The starting design is an 88-residue minibinder that lays two helices against nicotinamide-nucleotide amidohydrolase PncC from the Terrabacteria group. All structures and binding effects here are computed predictions, not measurements.

Target sequence: MIIQSLINTLIEKNLTIGSIESFTGGLFGSTLVNYPGVSATYKGTIVAYANDVKQRLLNVKREDIKKFSAVSSVVALELARHGQKALDVDFCIAFTGNAGPTATVSTGEVGDVYIALAYGKDEIVEHFKFKGDRQKVRNDAVAAAISIIARVLKNYE

Starting design: GRYRELGKQMIKLAKKGLDLAPKMTPDELNEMNREMDELFIILSKFGEYPGATDEEFVRAFSKLSKKEQEEIEKEMKENFKKLEKFEQ

Predicted structure:
């Protein structure tokens, strides 16, 4: 019911939400759609898993991926802002990170996650280092995103 | 009435959980959310889960048996008590 209360709050405030997901594979959107009434606020999710998809669909700058990695605050913020526009939503939550099992220079360390929220004309980004296997990292990221949205909504409008 | 008050308490529980979510770890949030969802699953045994509105929730809750209402009251009290650890 925490997630249902989040959905109800978005509806009461006349706010729409969407997500841009990478390693979470649509898990945030899939979690929201379990709750009745979600269609009044949730517009959709773009799963931009590969870097070239982030560039093509979300206009992430190739040079930013090269300079900062796709697993970075810079790329997370680009995904959130460009996703907010592409989905035409008030709130856009974006995920980039490495759920493992391996790490490379381009994927960051295992468990590194950046979650960005674009909301109205504002934005925030947070870095997390989650432990556990791939499923655990993906689940923890969704829970952390719920907490970020809840914190922002508490003081919004 | 009693049913209206119980419905308000369940909505209050969910809103309090949302307000305290930023103070929870991912594991704590997922556990609390699942426990609260289990509270509302009882309603699905007797029909569709109540919608997002307070009125729809109160209407569904009033269709429960007395025994089922008492079970929900007990679990609501337990969930409120669990939330106390996040209230500083």
């Amino acid at each position: 019911m925490i997630i249902q209360s989040l959905i109800n709050t978005l509806i009461e405030k006349n706010l729409t939400i969407g997500s841009i997901e990478s390693f979470t594979g649509g898990l945030f959107g899939s979690t929201l759609v379990n709750y009745p009434g979600v269609s009044a606020t949730y517009k959709g999710t773009i799963v931009a898993y590969a870097n070239d998809v982030k560039q093509r669909l979300l206009n992430v700058k190739r040079e930013d991926i090269k300079k900062f990695s796709a697993v970075s605050s810079v790329v997370a913020l680009e995904l959130a802002r460009h996703g907010q526009k592409a989905l035409d939503v008030d709130f856009c939550i974006a995920f980039t990170g490495n759920a493992g099992p391996t790490a490379t220079v381009s994927t960051g360390e295992v468990g590194d996650v950046y979650i960005a929220l674009a909301y109205g004309k504002d934005e925030i980004v947070e870095h997390f280092k989650f432990k556990g296997d791939r499923q655990k990292v993906r689940n923890d990221a969704v829970a952390a995103a719920i907490s970020i949205i809840a914190r922002v909504l508490k003081n919004y409008e | 009435g009693r049913y209206r008050e119980l419905g308000k308490q369940m909505i209050k529980l969910a809103k309090k959980g949302l307000d305290l979510a930023p103070k929870m770890t991912p594991d704590e949030l997922n556990e609390m959310n699942r426990e609260m969802d289990e509270l509302f699953i009882i309603l699905s045994k007797f029909g569709e889960y109540p919608g997002a509105t307070d009125e729809e929730f109160v209407r569904a809750f009033s269709k429960l048996s007395k025994k089922e209402q008492e079970e929900i009251e007990k679990e609501m009290k337990e969930n409120f008590k669990k939330l106390e650890k996040f209230e500083q």

On binder helix 1, Leu18 rests against target Ser5, Leu6 and Ala150, and Pro22 against Ala150 and Arg151. On helix 2, Asn33, Met36, Asp37 and Phe40 gather around the target's N-terminus, while Asp27 forms a salt bridge with target Lys136. Tyr49, in the following loop, reaches target Pro36.

Each variant is compared with the parent sequence, meaning the best design up to that point. All swaps are in the binder.

## Variant 1: Y49V

The binder is changed by Y49V, with no net effect on predicted binding. Valine touches target Pro36 as tyrosine does, which suggests that this loop contact does not need a ring. Binder Asp54 also comes near the like-charged target Glu12. The parent sequence stays.

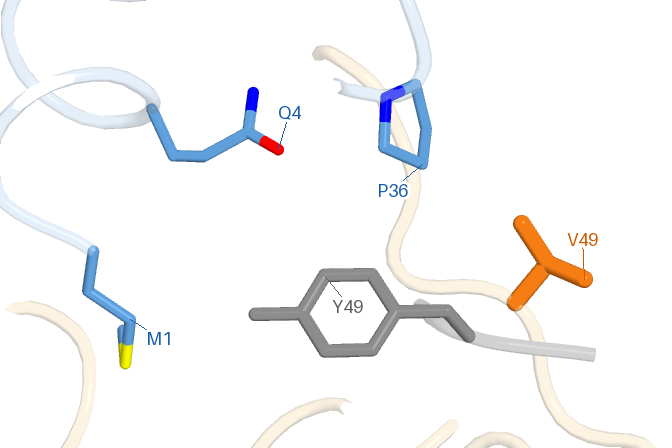
Y49V beside target Met1, Gln4 and Pro36, with the old side chain in gray, the new one in orange and target residues in blue. Throughout, dashed lines are the polar contacts of just the one model drawn; the text follows the consensus of the predictions, so the two can differ.

## Variant 2: L18I and P22M

For L18I with P22M, the computed verdict is a large loss. Leu18 and Pro22 normally meet at target Ala150, but the variant has no reliable placement from which to read new contacts. Isoleucine's branch near the backbone or methionine's length may spoil that fit. Both swaps are dropped.

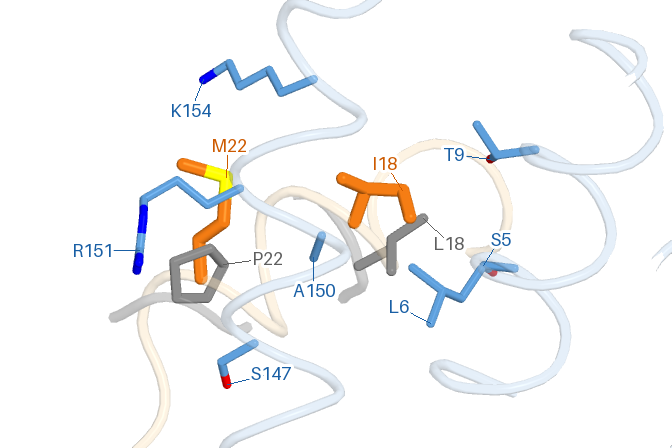
L18I and P22M with target Ser5, Leu6, Thr9, Ser147, Ala150, Arg151 and Lys154.

## Variant 3: L29T

One would expect the L29T variant to bind far more weakly than the parent sequence. Leu29, on helix 2, lies against target Ile146, and with threonine there no convincing complex forms. A shorter, more polar side chain probably covers this hydrophobic spot poorly. Leucine stays.

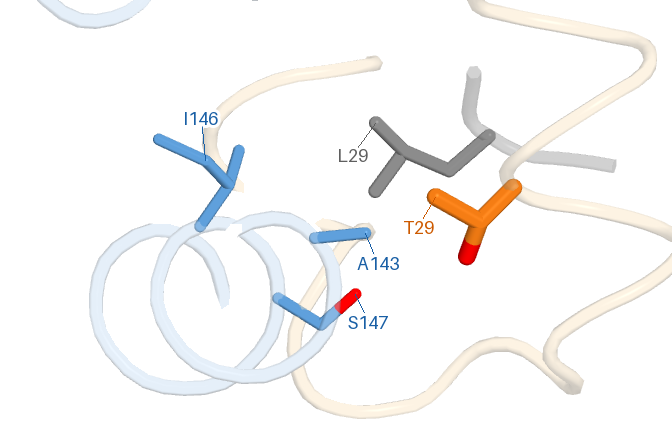
L29T laid onto the parent's pose, with target Ala143, Ile146 and Ser147.

## Variant 4: N33R and M36L

If the binder takes on N33R and M36L, its predicted engagement is severely impaired. In the parent, Asn33 hydrogen-bonds to target Tyr35 and to the backbone of Met1, Ile2 and Ile3, while Met36 covers target Met1 and Ile2. The variant cannot be placed with confidence. Arginine may be too long for that close polar network, though either swap could be responsible, and neither is kept.

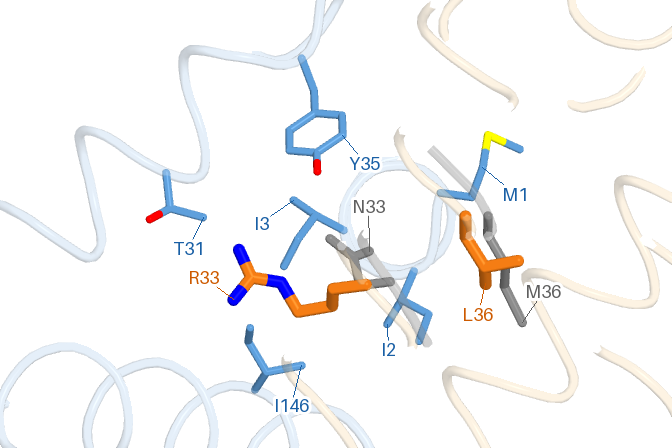
N33R and M36L with target Met1, Ile2, Ile3, Thr31, Tyr35 and Ile146.

## Variant 5: L29F and F40R

Introducing L29F and F40R leaves predicted affinity about unchanged. Phe29 keeps leucine's contact with target Ile146 and adds Ile2, Ile3 and Ala143. Arg40 keeps target Met1 and adds Tyr35. However, binder Met24 leaves target Ile2, and Asn33 loses its backbone-to-backbone bond with target Met1, so gains and losses may cancel. The parent sequence stays.

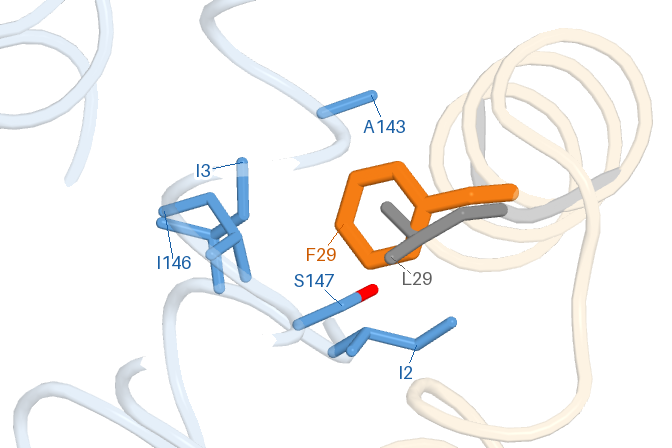
L29F with target Ile2, Ile3, Ala143, Ile146 and Ser147.

## Variant 6: N30R and F40R

Given N30R and F40R, binding is expected to improve. Asn30, on helix 2, only grazes target Asn139 and Ala143. Arg30 lies along target Asn139 and Asp140, hydrogen-bonding to the backbone of the first and forming a salt bridge with the second, although it also nears the positive Lys136. Arg40 again adds target Tyr35, and the backbone of binder Ala14 bonds to target Ser5.

Arginine's reach and charge plausibly suit Asp140, but neither swap is tested alone. Both enter the parent sequence.

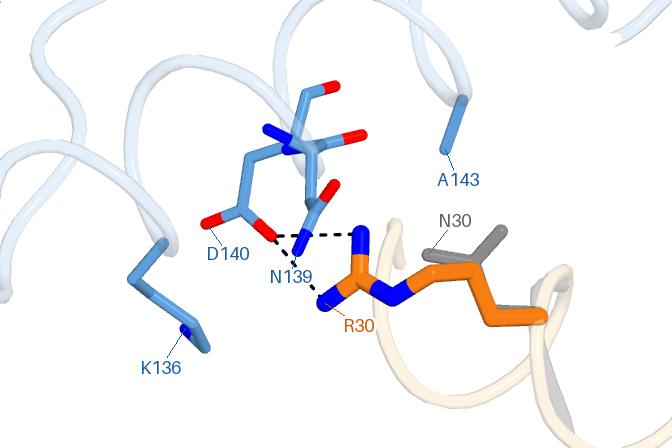
N30R with target Lys136, Asn139, Asp140 and Ala143.

## Variant 7: Y49L

The binder is changed by Y49L, and weaker predicted binding follows. Tyr49 now touches target Gln4 as well as Pro36. Leucine holds neither steadily, and the bond from binder Ala14 to target Ser5 disappears. Since valine is tolerated in the starting design, the cause may be leucine's shape or the changed parent more than the missing ring. Tyrosine stays.

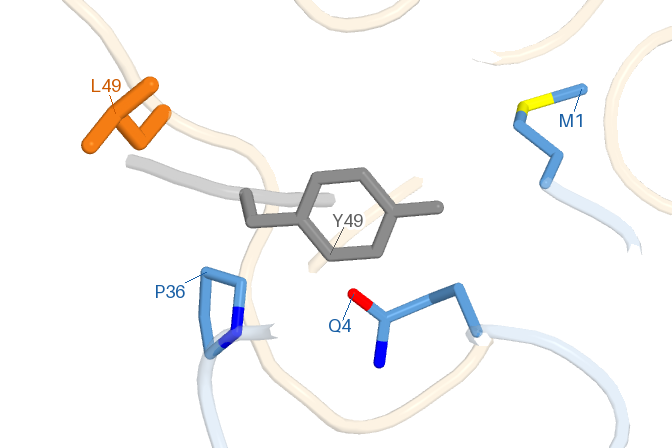
Y49L with target Met1, Gln4 and Pro36.

## Variant 8: R30H and N33Y

For R30H with N33Y, the predicted verdict is a heavy loss. His30 still touches target Asn139 but lacks arginine's hydrogen bond and its salt bridge to Asp140. Tyr33 sits against target Ile2, Ile3, Ala143 and Ile146 without any of asparagine's hydrogen bonds. Extra nonpolar contact apparently cannot replace the polar links lost at the two positions. The pair is dropped.

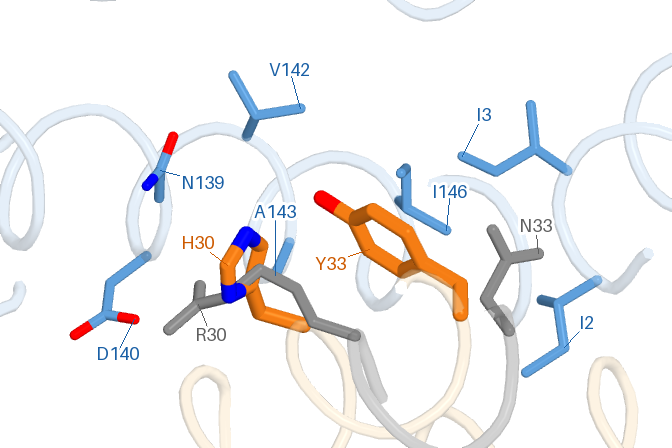
R30H and N33Y with target Ile2, Ile3, Asn139, Asp140, Val142, Ala143 and Ile146.

## Variant 9: Y3F and Y49F

One would expect the variant with Y3F and Y49F to bind about as tightly as the parent sequence. Binder position 3, on helix 1, has no lasting target contact with either residue. Phe49 keeps target Pro36 and gives up Gln4, suggesting that the tyrosine hydroxyl matters little. Neither swap is carried forward.

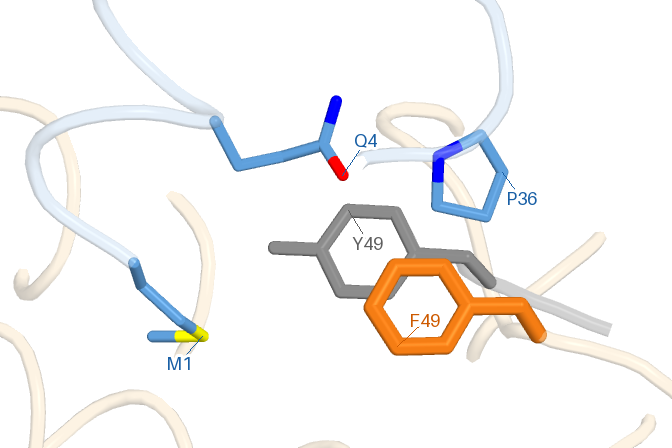
Y49F with target Met1, Gln4 and Pro36.

## Variant 10: F46H

If the binder takes on F46H, its engagement is predicted to be enhanced. Neither residue at this loop position touches the target steadily, so the contacts do not explain the gain. His46 joins the parent sequence.

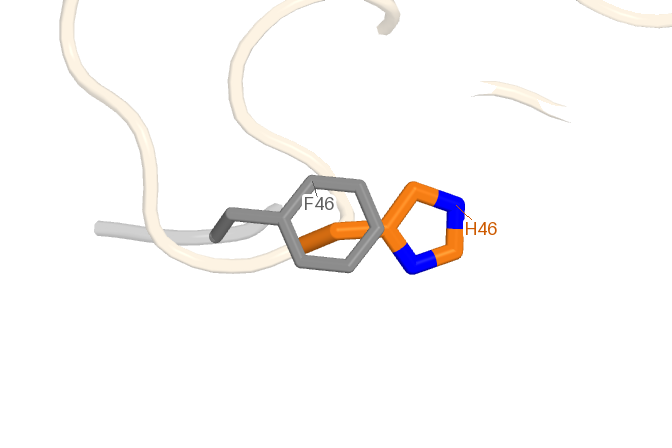
F46H, with no target residue close enough to be drawn.

## Variant 11: D19Q and N33V

Introducing D19Q and N33V sharply decreases predicted affinity. Asp19, on helix 1, only brushes target Lys154, and glutamine makes no stable contact. Val33 still meets target Ile2 and Ile3, but the hydrogen bonds to the N-terminal backbone and Tyr35 vanish, as does the bond from binder Arg30 to target Asn139. Losing the Asn33 amide is the likelier cause, though it is not isolated. The parent sequence stays.

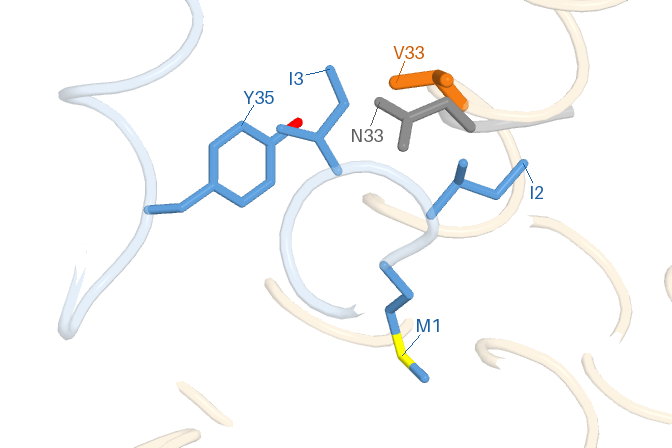
N33V with target Met1, Ile2, Ile3 and Tyr35.

## Variant 12: A21S and D27T

Given A21S and D27T, modelled binding is essentially unaltered. Binder position 21 bonds to target Ser147 through its backbone, which serine preserves. Thr27 loses aspartate's salt bridge to target Lys136 but also removes a negative charge beside target Asp140, perhaps an even trade. Neither swap is kept.

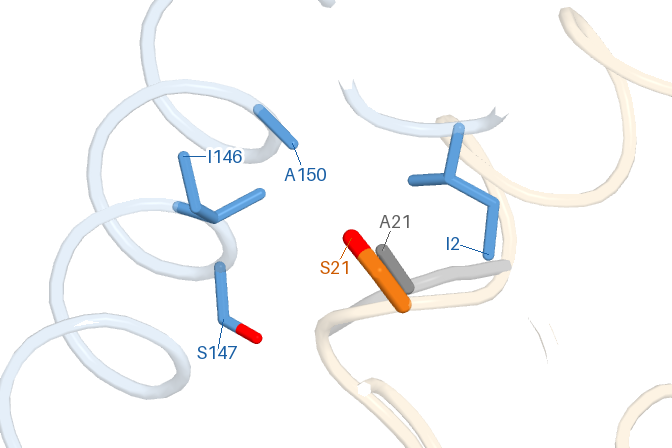
A21S with target Ile2, Ile146, Ser147 and Ala150.

## Variant 13: I11L and A14S

Helix 1 is changed by I11L and A14S, and stronger predicted binding follows. Position 11 has no steady target contact before or after. Ala14 touches target Met1, whereas Ser14 makes a backbone hydrogen bond to target Ser5, as alanine also does in variant 6. Binder Arg30, Arg40 and Glu48 pick up packing against target Asp140, Gln4 and Pro36, respectively. The gain may reflect a small shift in how the binder sits, and it cannot be assigned to one swap. Both enter the parent sequence.

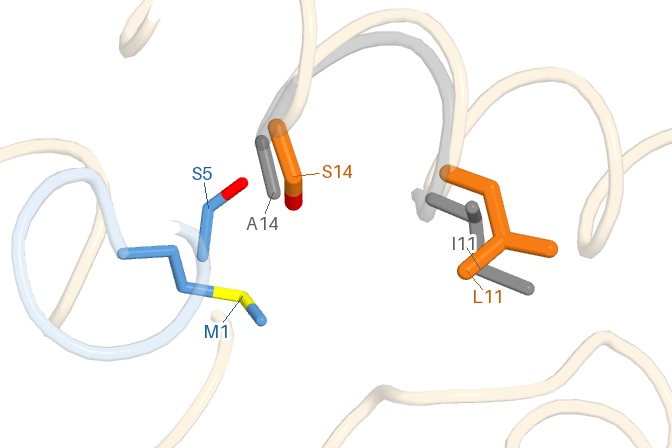
I11L and A14S with target Met1 and Ser5.

## Variant 14: M36V and G51L

For M36V with G51L, the computed verdict is a large loss. The shorter Val36 retains target Met1 but no longer reaches Ile2, which binder Met32 also leaves. In the loop, Gly51 has a backbone hydrogen bond to target Asn8, a residue that Leu51 merely skims. Either loss could matter, and both swaps are dropped.

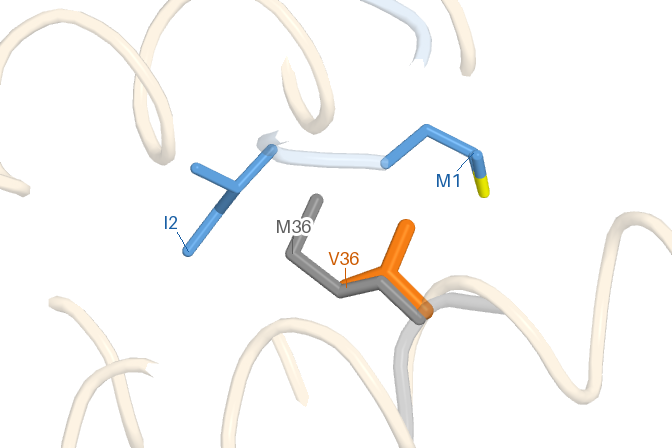
M36V with target Met1 and Ile2.

## Variant 15: G51E

One would expect the G51E variant to bind much more weakly than the parent sequence. Glu51 loses the backbone bond to target Asn8 and finds no steady replacement. Binder Met32, Arg40 and Glu48 also lose their contacts with target Ile2, Gln4 and Pro36. Glycine may allow a loop shape or close approach that larger residues cannot, which would also fit G51L. Glycine stays.

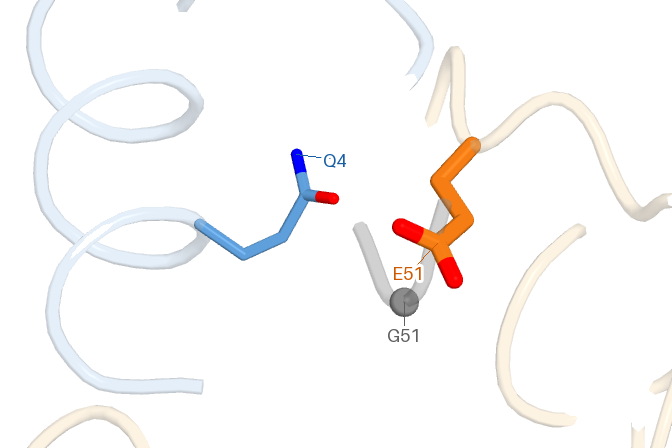
G51E near target Gln4, with the parent binder laid onto the variant's pose.

## The final design and what the target favors

The best design is variant 13, which carries I11L, A14S, N30R, F40R and F46H. It is predicted to bind far better than the starting design, with a confidently modelled interface.

Final sequence: GRYRELGKQMLKLSKKGLDLAPKMTPDELREMNREMDELRIILSKHGEYPGATDEEFVRAFSKLSKKEQEEIEKEMKENFKKLEKFEQ

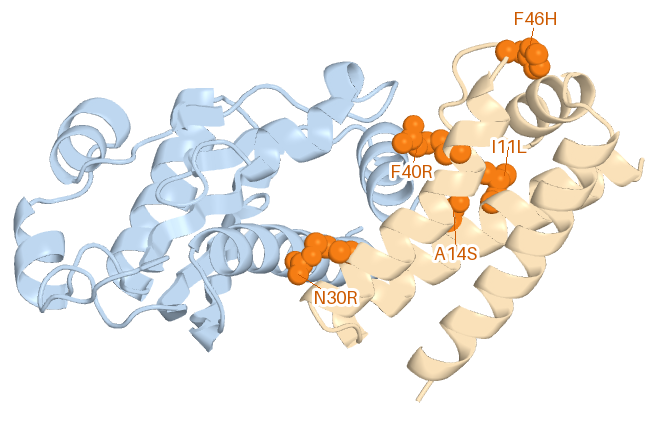
The whole final complex, with the target in pale blue, the binder in pale orange and side chains that differ from the start as orange spheres.

The predictions favor a binder that surrounds the target's N-terminus with hydrogen bonds from Asn33 and Asp37 and packing from the long side chains of Met32, Met36 and Arg40. Beside this, they favor a sizeable hydrophobic residue at position 29 against target Ile146, and arginine at 30 reaching target Asp140. Leu18 and Pro22 seat helix 1, and Gly51 holds the loop at target Asn8. His46 and the Leu11 and Ser14 pair are favored for less clear reasons, while positions 3, 21, 27 and 49 tolerate some change.

The predictions argue against threonine at 29, leucine at 49 and glutamate at 51. Replacing Leu18, Pro22, Asn33 or Met36 also looks risky, although that evidence comes only from paired swaps. Among these, the warning is most consistent at Asn33, where every variant that gives up the small, hydrogen-bonding amide is predicted to bind far worse.